Interviewer: What chemical problem does this site on the DUF1893 domain-containing protein pose?

Designer: It combines a helix, where an aromatic ring lies among charged side chains, with a strand offering backbone hydrogen bonds. A minibinder has to cover the greasy patches while accommodating the polar groups around them. Every structure and binding outcome here is computed, not measured.

Interviewer: The target sequence is: MKDIEKAKDFLEKGNYSFVAVKDGHIIAASQEDGIKPLIKIIRENKSMLKESSIADKVIGKAAALLMLYAKAKEVHGYIMSETAMEVFNDKDFPYTYDEEVKYILNKTGDDMCPMEKVTMNISKPNKAYKALEEKIKESMSKK

The 64-residue starting binder, our initial lead, is: MFREEVKKMSAEELSDLLDERADALIATKEPSKKQKDMIMYIAYEMYKRGMMPLMNPKGSLLNV

In silico complex, binder last:
């Protein structure tokens, strides 16, 4: 079984939002939506996702830049934004998807996801990581 | 019980058990809640040990 197929199957059967597989092993899994799992993994061990196959329910531009920053091998997005595809295509990065959308919306559907707004004008993965970390730190300090 | 045995396992044993249970889950057309819960318990023990960054959304599995 290919690593990406294992990641997809495990995500579906276990009802996860994010699964990473490397060398046939599940190395990360989360039921938390959004980019916070990616940020946490990179913060704690920046090389953990290197050369991994990632399945994720929703991949927007922010997630795409983080997956590039983490140097993942390939990804599958059940929902993928056009802006994420532009990021991946620019780097000739291997990806697949089930459903394409223009961009990722917030939970109420009336505006763009806040993390997508943070990265809207960012093209470099390292700058995206810094900006997203700062955004998350701001929300944590506002109780 | 199962959770007590998981707490006693080595890092290598936990990793092997997760892989085994994940493969079984994938091979099951309609996985039971019990199968999913067992995997979550293994993964959460590994997370507590710093072996994987699994985010447990509820934590209720650890209170049993």
């Amino acid at each position: 079984m290919k690593d990406i197929e294992k990641a997809k199957d495990f995500l579906e059967k276990g009802n996860y939002s994010f699964v990473a597989v490397k060398d046939g092993h599940i190395i990360a899994a989360s039921q938390e939506d959004g980019i916070k799992p990616l940020i946490k993994i990179i913060r704690e061990n920046k090389s953990m996702l290197k050369e991994s196959s990632i399945a994720d329910k929703v991949i927007g531009k922010a997630a795409a830049l983080l997956m590039l920053y983490a140097k993942a091998k390939e990804v599958h997005g059940y929902i993928m934004s056009e802006t994420a595809m532009e990021v991946f295509n620019d780097k000739d990065f291997p990806y697949t998807y089930d459903e394409e959308v223009k961009y990722i919306l917030n939970k109420t559907g009336d505006d763009m996801c806040p993390m997508e707004k943070v990265t809207m004008n960012i093209s470099k993965p390292n700058k995206a990581y810094k900006a997203l970390e700062e955004k998350i730190k701001e929300s944590m300090s506002k109780k | 019980m199962f959770r007590e045995e998981v707490k006693k396992m080595s890092a290598e044993e936990l990793s092997d058990l997760l892989d085994e249970r994940a493969d079984a889950l994938i091979a099951t057309k309609e996985p039971s809640k019990k199968q999913k819960d067992m995997i979550m318990y293994i993964a959460y023990e590994m997370y507590k040990r710093g072996m994987m960054p699994l985010m447990n959304p509820k934590g209720s599995l650890l209170n049993v």

Which binds more strongly, that lead or the binder mutant I26L?

Designer: The lead, by prediction. In the binder's second helix, I26 rests against target K6, D9 and F10, and its backbone hydrogen-bonds to K13. Leucine yields no reliable pose. It is the same size, so the position of the branch probably matters.

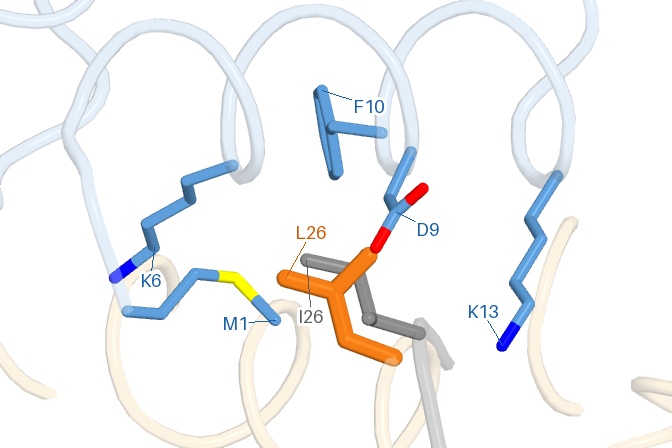
I26L, with the old side chain gray, the new one orange, and target residues including K6, D9, F10 and K13 blue. The close-ups each come from a single predicted structure, whose polar contacts are dashed; some don't hold up in repeat predictions, and the text doesn't count them.

Interviewer: Does L25D enhance binding?

Designer: No, predicted binding falls. Binder L25 lies against target F10 and K13, and with aspartate the complex becomes uncertain. A nearby lysine apparently cannot make up for putting charge beside an aromatic ring.

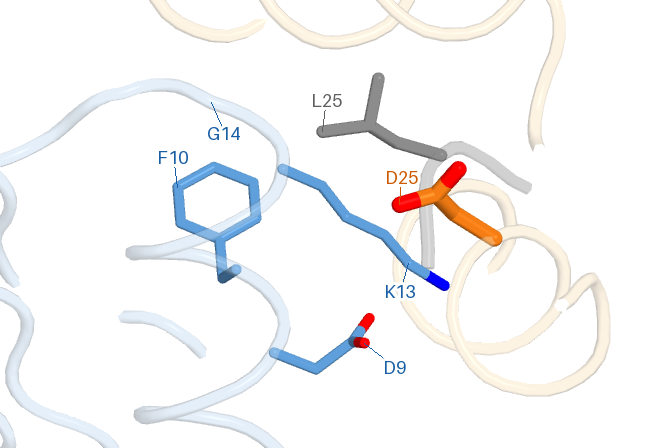
L25D with target D9, F10, K13 and G14.

Interviewer: How does I39Y alter recognition?

Designer: Modelled recognition worsens. I39 reaches target F10 from the binder's third helix. Tyrosine leaves the docking unresolved, perhaps because its larger ring and hydroxyl do not fit.

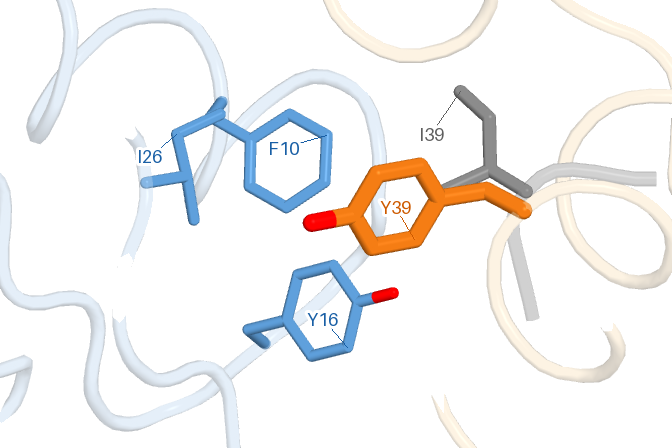
I39Y with target F10, Y16 and I26.

Interviewer: How does A22I rank against the current lead?

Designer: They look equivalent in the predictions, so alanine stays. Binder A22 touches target F10. Isoleucine keeps that contact and adds the target's I26, but binder M40 loses target Y16, which may offset the gain.

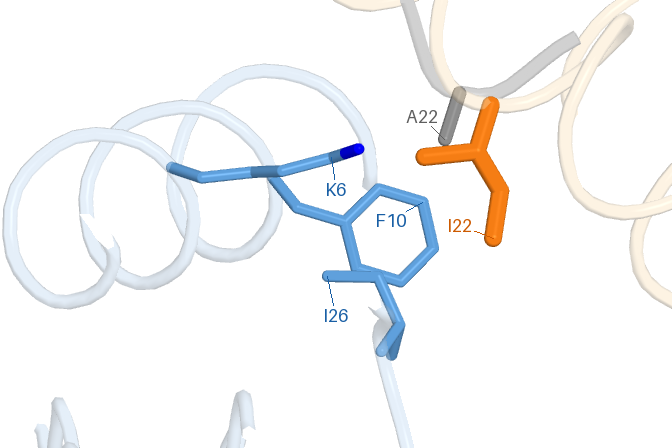
A22I with target K6, F10 and I26.

Interviewer: Is binding enhanced by I26G?

Designer: No, it is expected to weaken. Glycine removes the side chain covering target K6, D9 and F10, and no dependable pose emerges. Its flexibility may also loosen the helix.

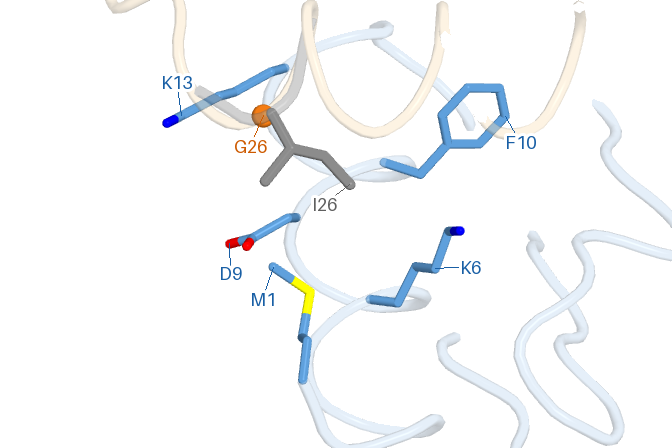
I26G with target K6, D9, F10 and K13.

Interviewer: What does D23S do to recognition?

Designer: Predicted recognition worsens. D23, in the binder's second helix, forms a salt bridge with target K6. Neutral serine cannot, and the binder's placement becomes doubtful, suggesting that the charge pair helps anchor it.

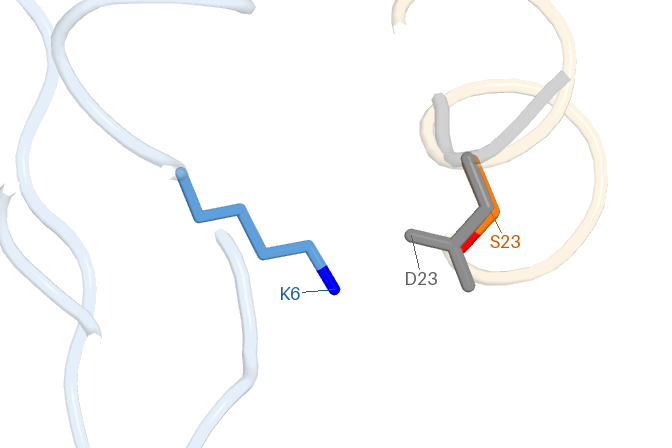
D23S with target K6.

Interviewer: Which is stronger, A22L or the current lead?

Designer: The lead is predicted to be. Leucine in place of the alanine beside target F10 gives no convincing complex. Since isoleucine is tolerated, shape seems to count beyond size.

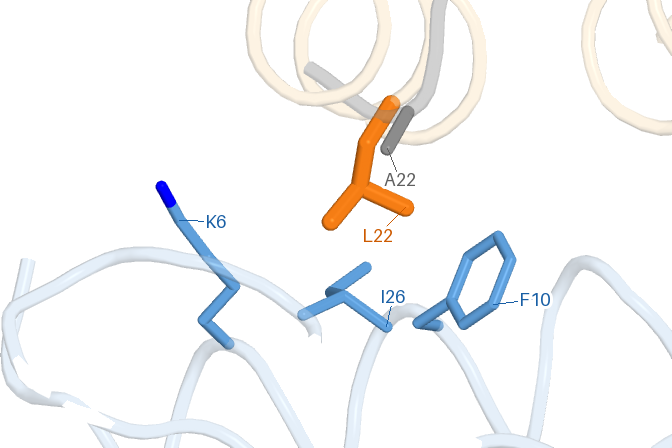
A22L with target K6, F10 and I26.

Interviewer: Does A22M/K36T enhance binding?

Designer: No, computed binding diminishes. Binder A22 meets target F10, and K36, in the third helix, leans on target G14. The double mutant has no settled pose. Methionine could crowd the ring or threonine could fall short, but I cannot separate them.

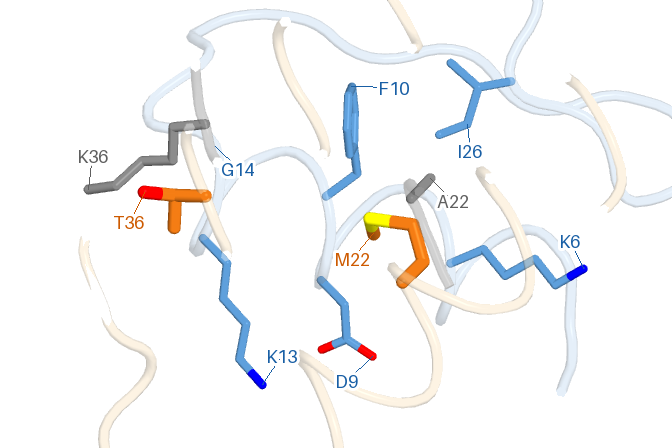
A22M/K36T with target residues including F10, K13 and G14.

Interviewer: How does D19K affect recognition?

Designer: It worsens in the prediction. D19, in the binder's second helix, hydrogen-bonds to target H25. Lysine is longer, reverses the charge and cannot accept a hydrogen bond through its side chain, which may explain why no clear pose forms.

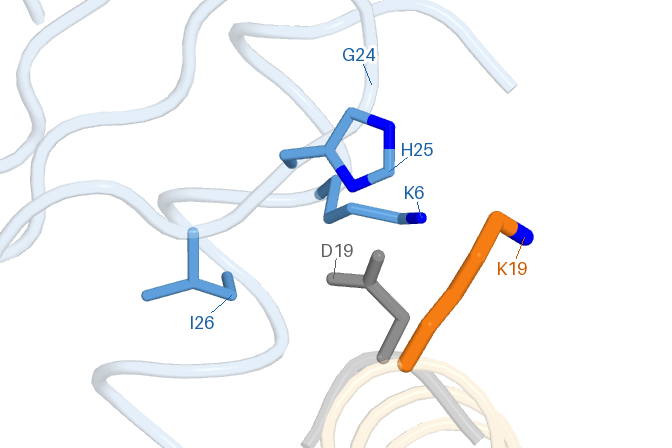
D19K with target K6, G24, H25 and I26.

Interviewer: Where does K29L/L54Q rank?

Designer: Below the current lead in predicted binding. Binder K29, in a loop, only grazes target K13, while L54, in the binder's strand, sits against target A29. The mutant cannot be placed reliably. Polar glutamine may suit that contact poorly, though either mutation could be responsible.

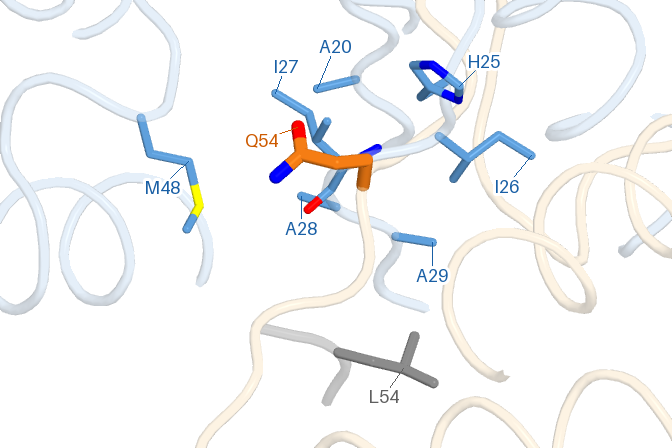
L54Q overlaid on the lead's pose, with target residues including I27, A28 and A29.

Interviewer: Is binding enhanced by A22W/I26R?

Designer: No, modelled binding drops. Both binder positions contact target F10, and the pair gives no trustworthy pose. Tryptophan adds considerable bulk and arginine brings positive charge near target K6, so either might interfere.

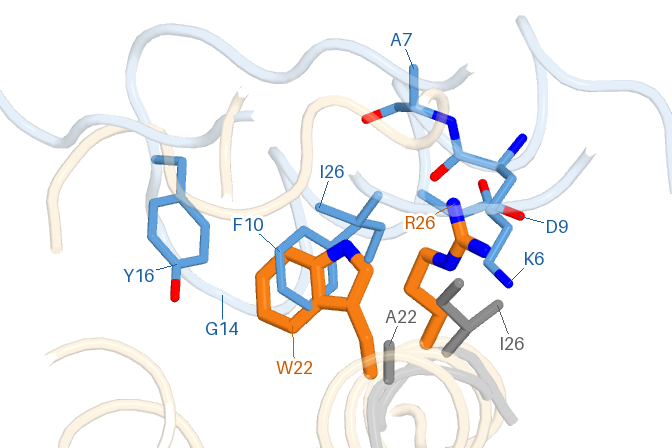
A22W/I26R overlaid on the lead's pose, with target residues including K6, D9 and F10.

Interviewer: How does A22K change recognition?

Designer: Predicted recognition worsens, and the binding geometry is left undefined. A long, charged side chain probably fits poorly where alanine meets target F10, with target K6 nearby.

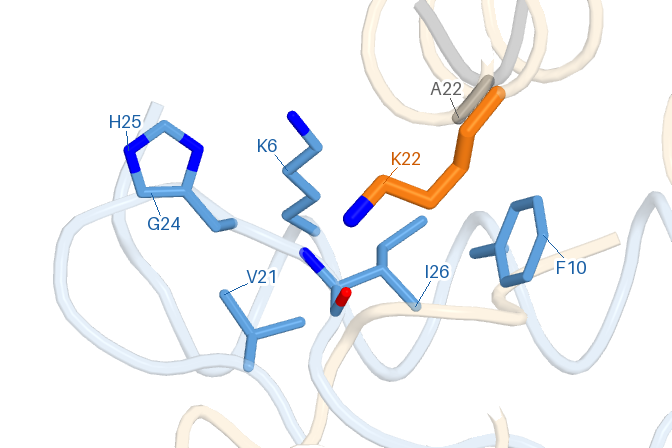
A22K overlaid on the lead's pose, with target residues including K6, F10 and I26.

Interviewer: Which binds more strongly, L54F or the current lead?

Designer: L54F appears stronger in the predictions and becomes the lead. Leucine in the binder's strand rests on target A29, whereas phenylalanine only brushes it. The contacts do not explain this gain.

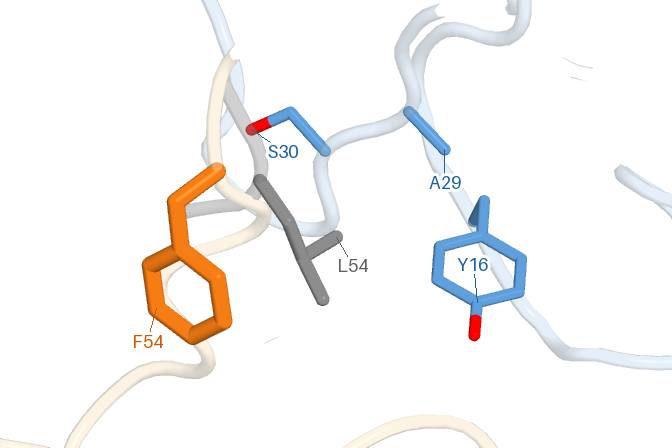
L54F with target Y16, A29 and S30.

Interviewer: Does P53K/M55D enhance binding?

Designer: No, predicted binding falls sharply. Binder P53 touches target A28, I41 and M48. Lysine keeps the latter two and gains a salt bridge with E44. Binder M55 contacts target A29 and S30 and shares a backbone hydrogen bond with A29, but aspartate merely skims A29. Binder I26 also loses target K6. The new salt bridge seemingly cannot repay these losses, though neither mutation is isolated.

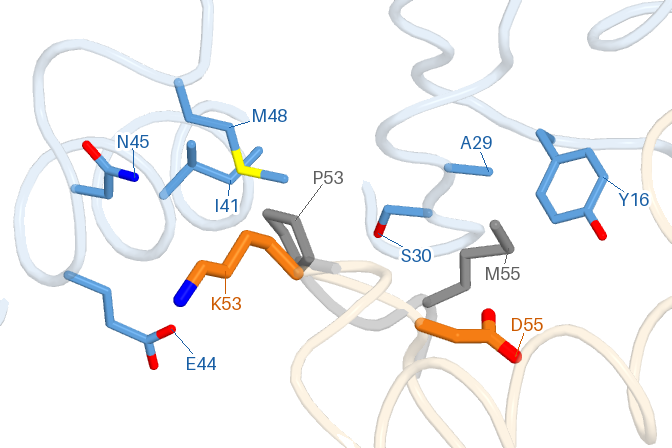
P53K/M55D with target residues including A29, S30, I41, E44 and M48.

Interviewer: What does P53G do to recognition?

Designer: Predicted recognition improves greatly, and this becomes the lead, retaining F54. Proline's contacts with target A28, I41 and M48 give way to backbone hydrogen bonds with target I27 and A29. Glycine has the backbone NH that proline lacks, and its small size probably lets the strands pair closely. Elsewhere, binder K29 gains a backbone hydrogen bond to target K13, and binder Y47 gains hydrogen bonds to target K40 and E44.

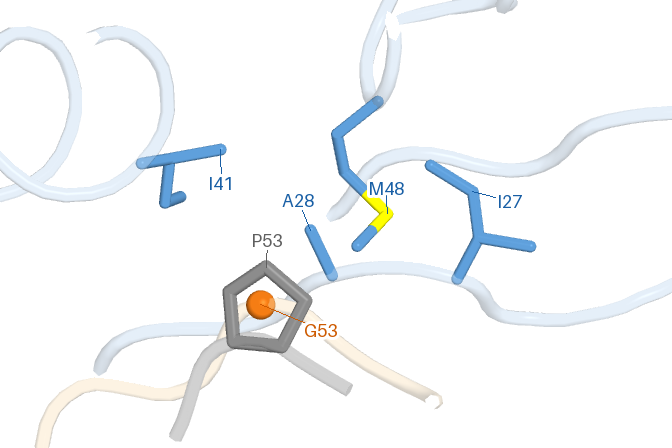
P53G with target I27, A28, I41 and M48.

Interviewer: How does M55I/N56V rank against the current lead?

Designer: It is predicted to bind more strongly, and both mutations carry forward. Binder I55 keeps methionine's backbone hydrogen bond with target A29 and adds one with Q31. It still touches target S30, E32 and P37, while trading K40 for I41. Binder N56, in the following loop, has no lasting contact, and valine only grazes target Q31 and E32. Binder F54 also gains target Y16. Both new residues favor extended backbones, which may lengthen the strand pairing, but they share the credit.

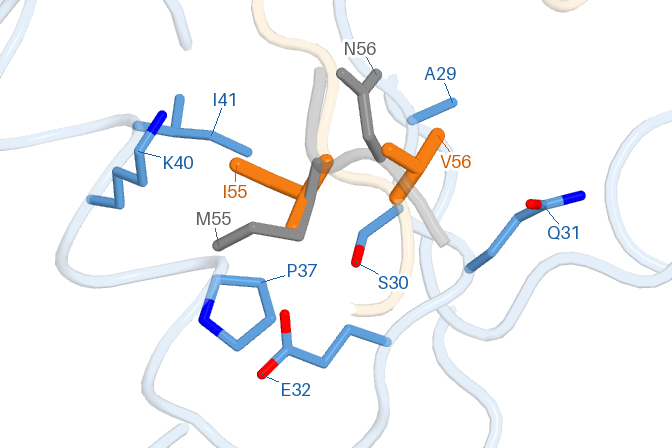
M55I/N56V with target residues including A29, Q31, P37 and I41.

Interviewer: Is binding enhanced by F54L?

Designer: No, predicted binding is essentially unaltered, so F54 stays. Leucine keeps target A29 and loses Y16, which binder M40 picks up, perhaps compensating. Phenylalanine's earlier advantage seems to depend on its surroundings.

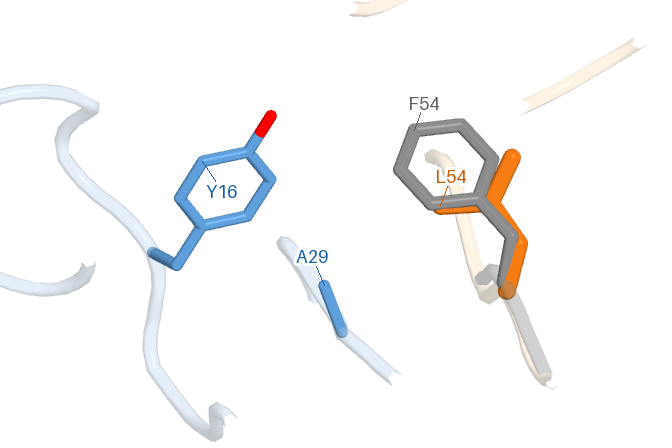
F54L with target Y16 and A29.

Interviewer: Which design is best overall?

Designer: The one carrying P53G/L54F/M55I/N56V. It has a confidently modelled interface and far better predicted binding than the start.

Its sequence is: MFREEVKKMSAEELSDLLDERADALIATKEPSKKQKDMIMYIAYEMYKRGMMGFIVPKGSLLNV

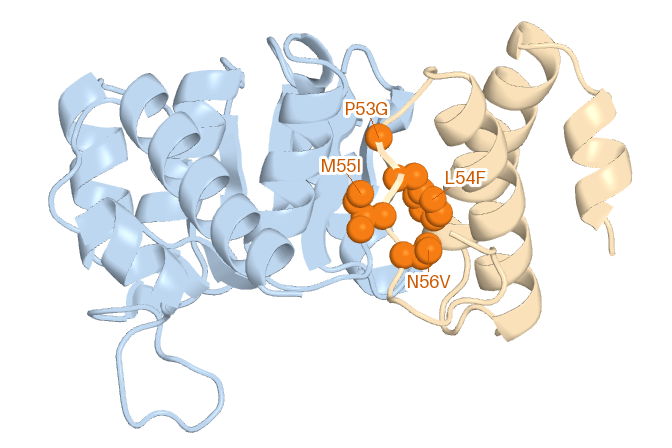
The final complex, with the target pale blue, the binder pale orange and side chains that differ from the start as orange spheres.

Interviewer: What does this target want from a binder?

Designer: At the target's helix, the predictions favor closely fitted nonpolar side chains around F10: binder L25, I26 and I39, with alanine or isoleucine at 22. Binder D19 and D23 supply acidic partners for target H25 and K6. The predictions disfavor losing those acids, adding charge or aromatic bulk beside F10, and even putting leucine at 22 or 26.

Along the target's strand, they favor backbone pairing with I27, A29 and Q31. That means glycine at binder position 53, phenylalanine or leucine at 54, and the branched pair I55 and V56, with binder Y47 hydrogen-bonding to target K40 and E44. They suggest avoiding proline at 53, or the charged pair K53 and D55, in this stretch.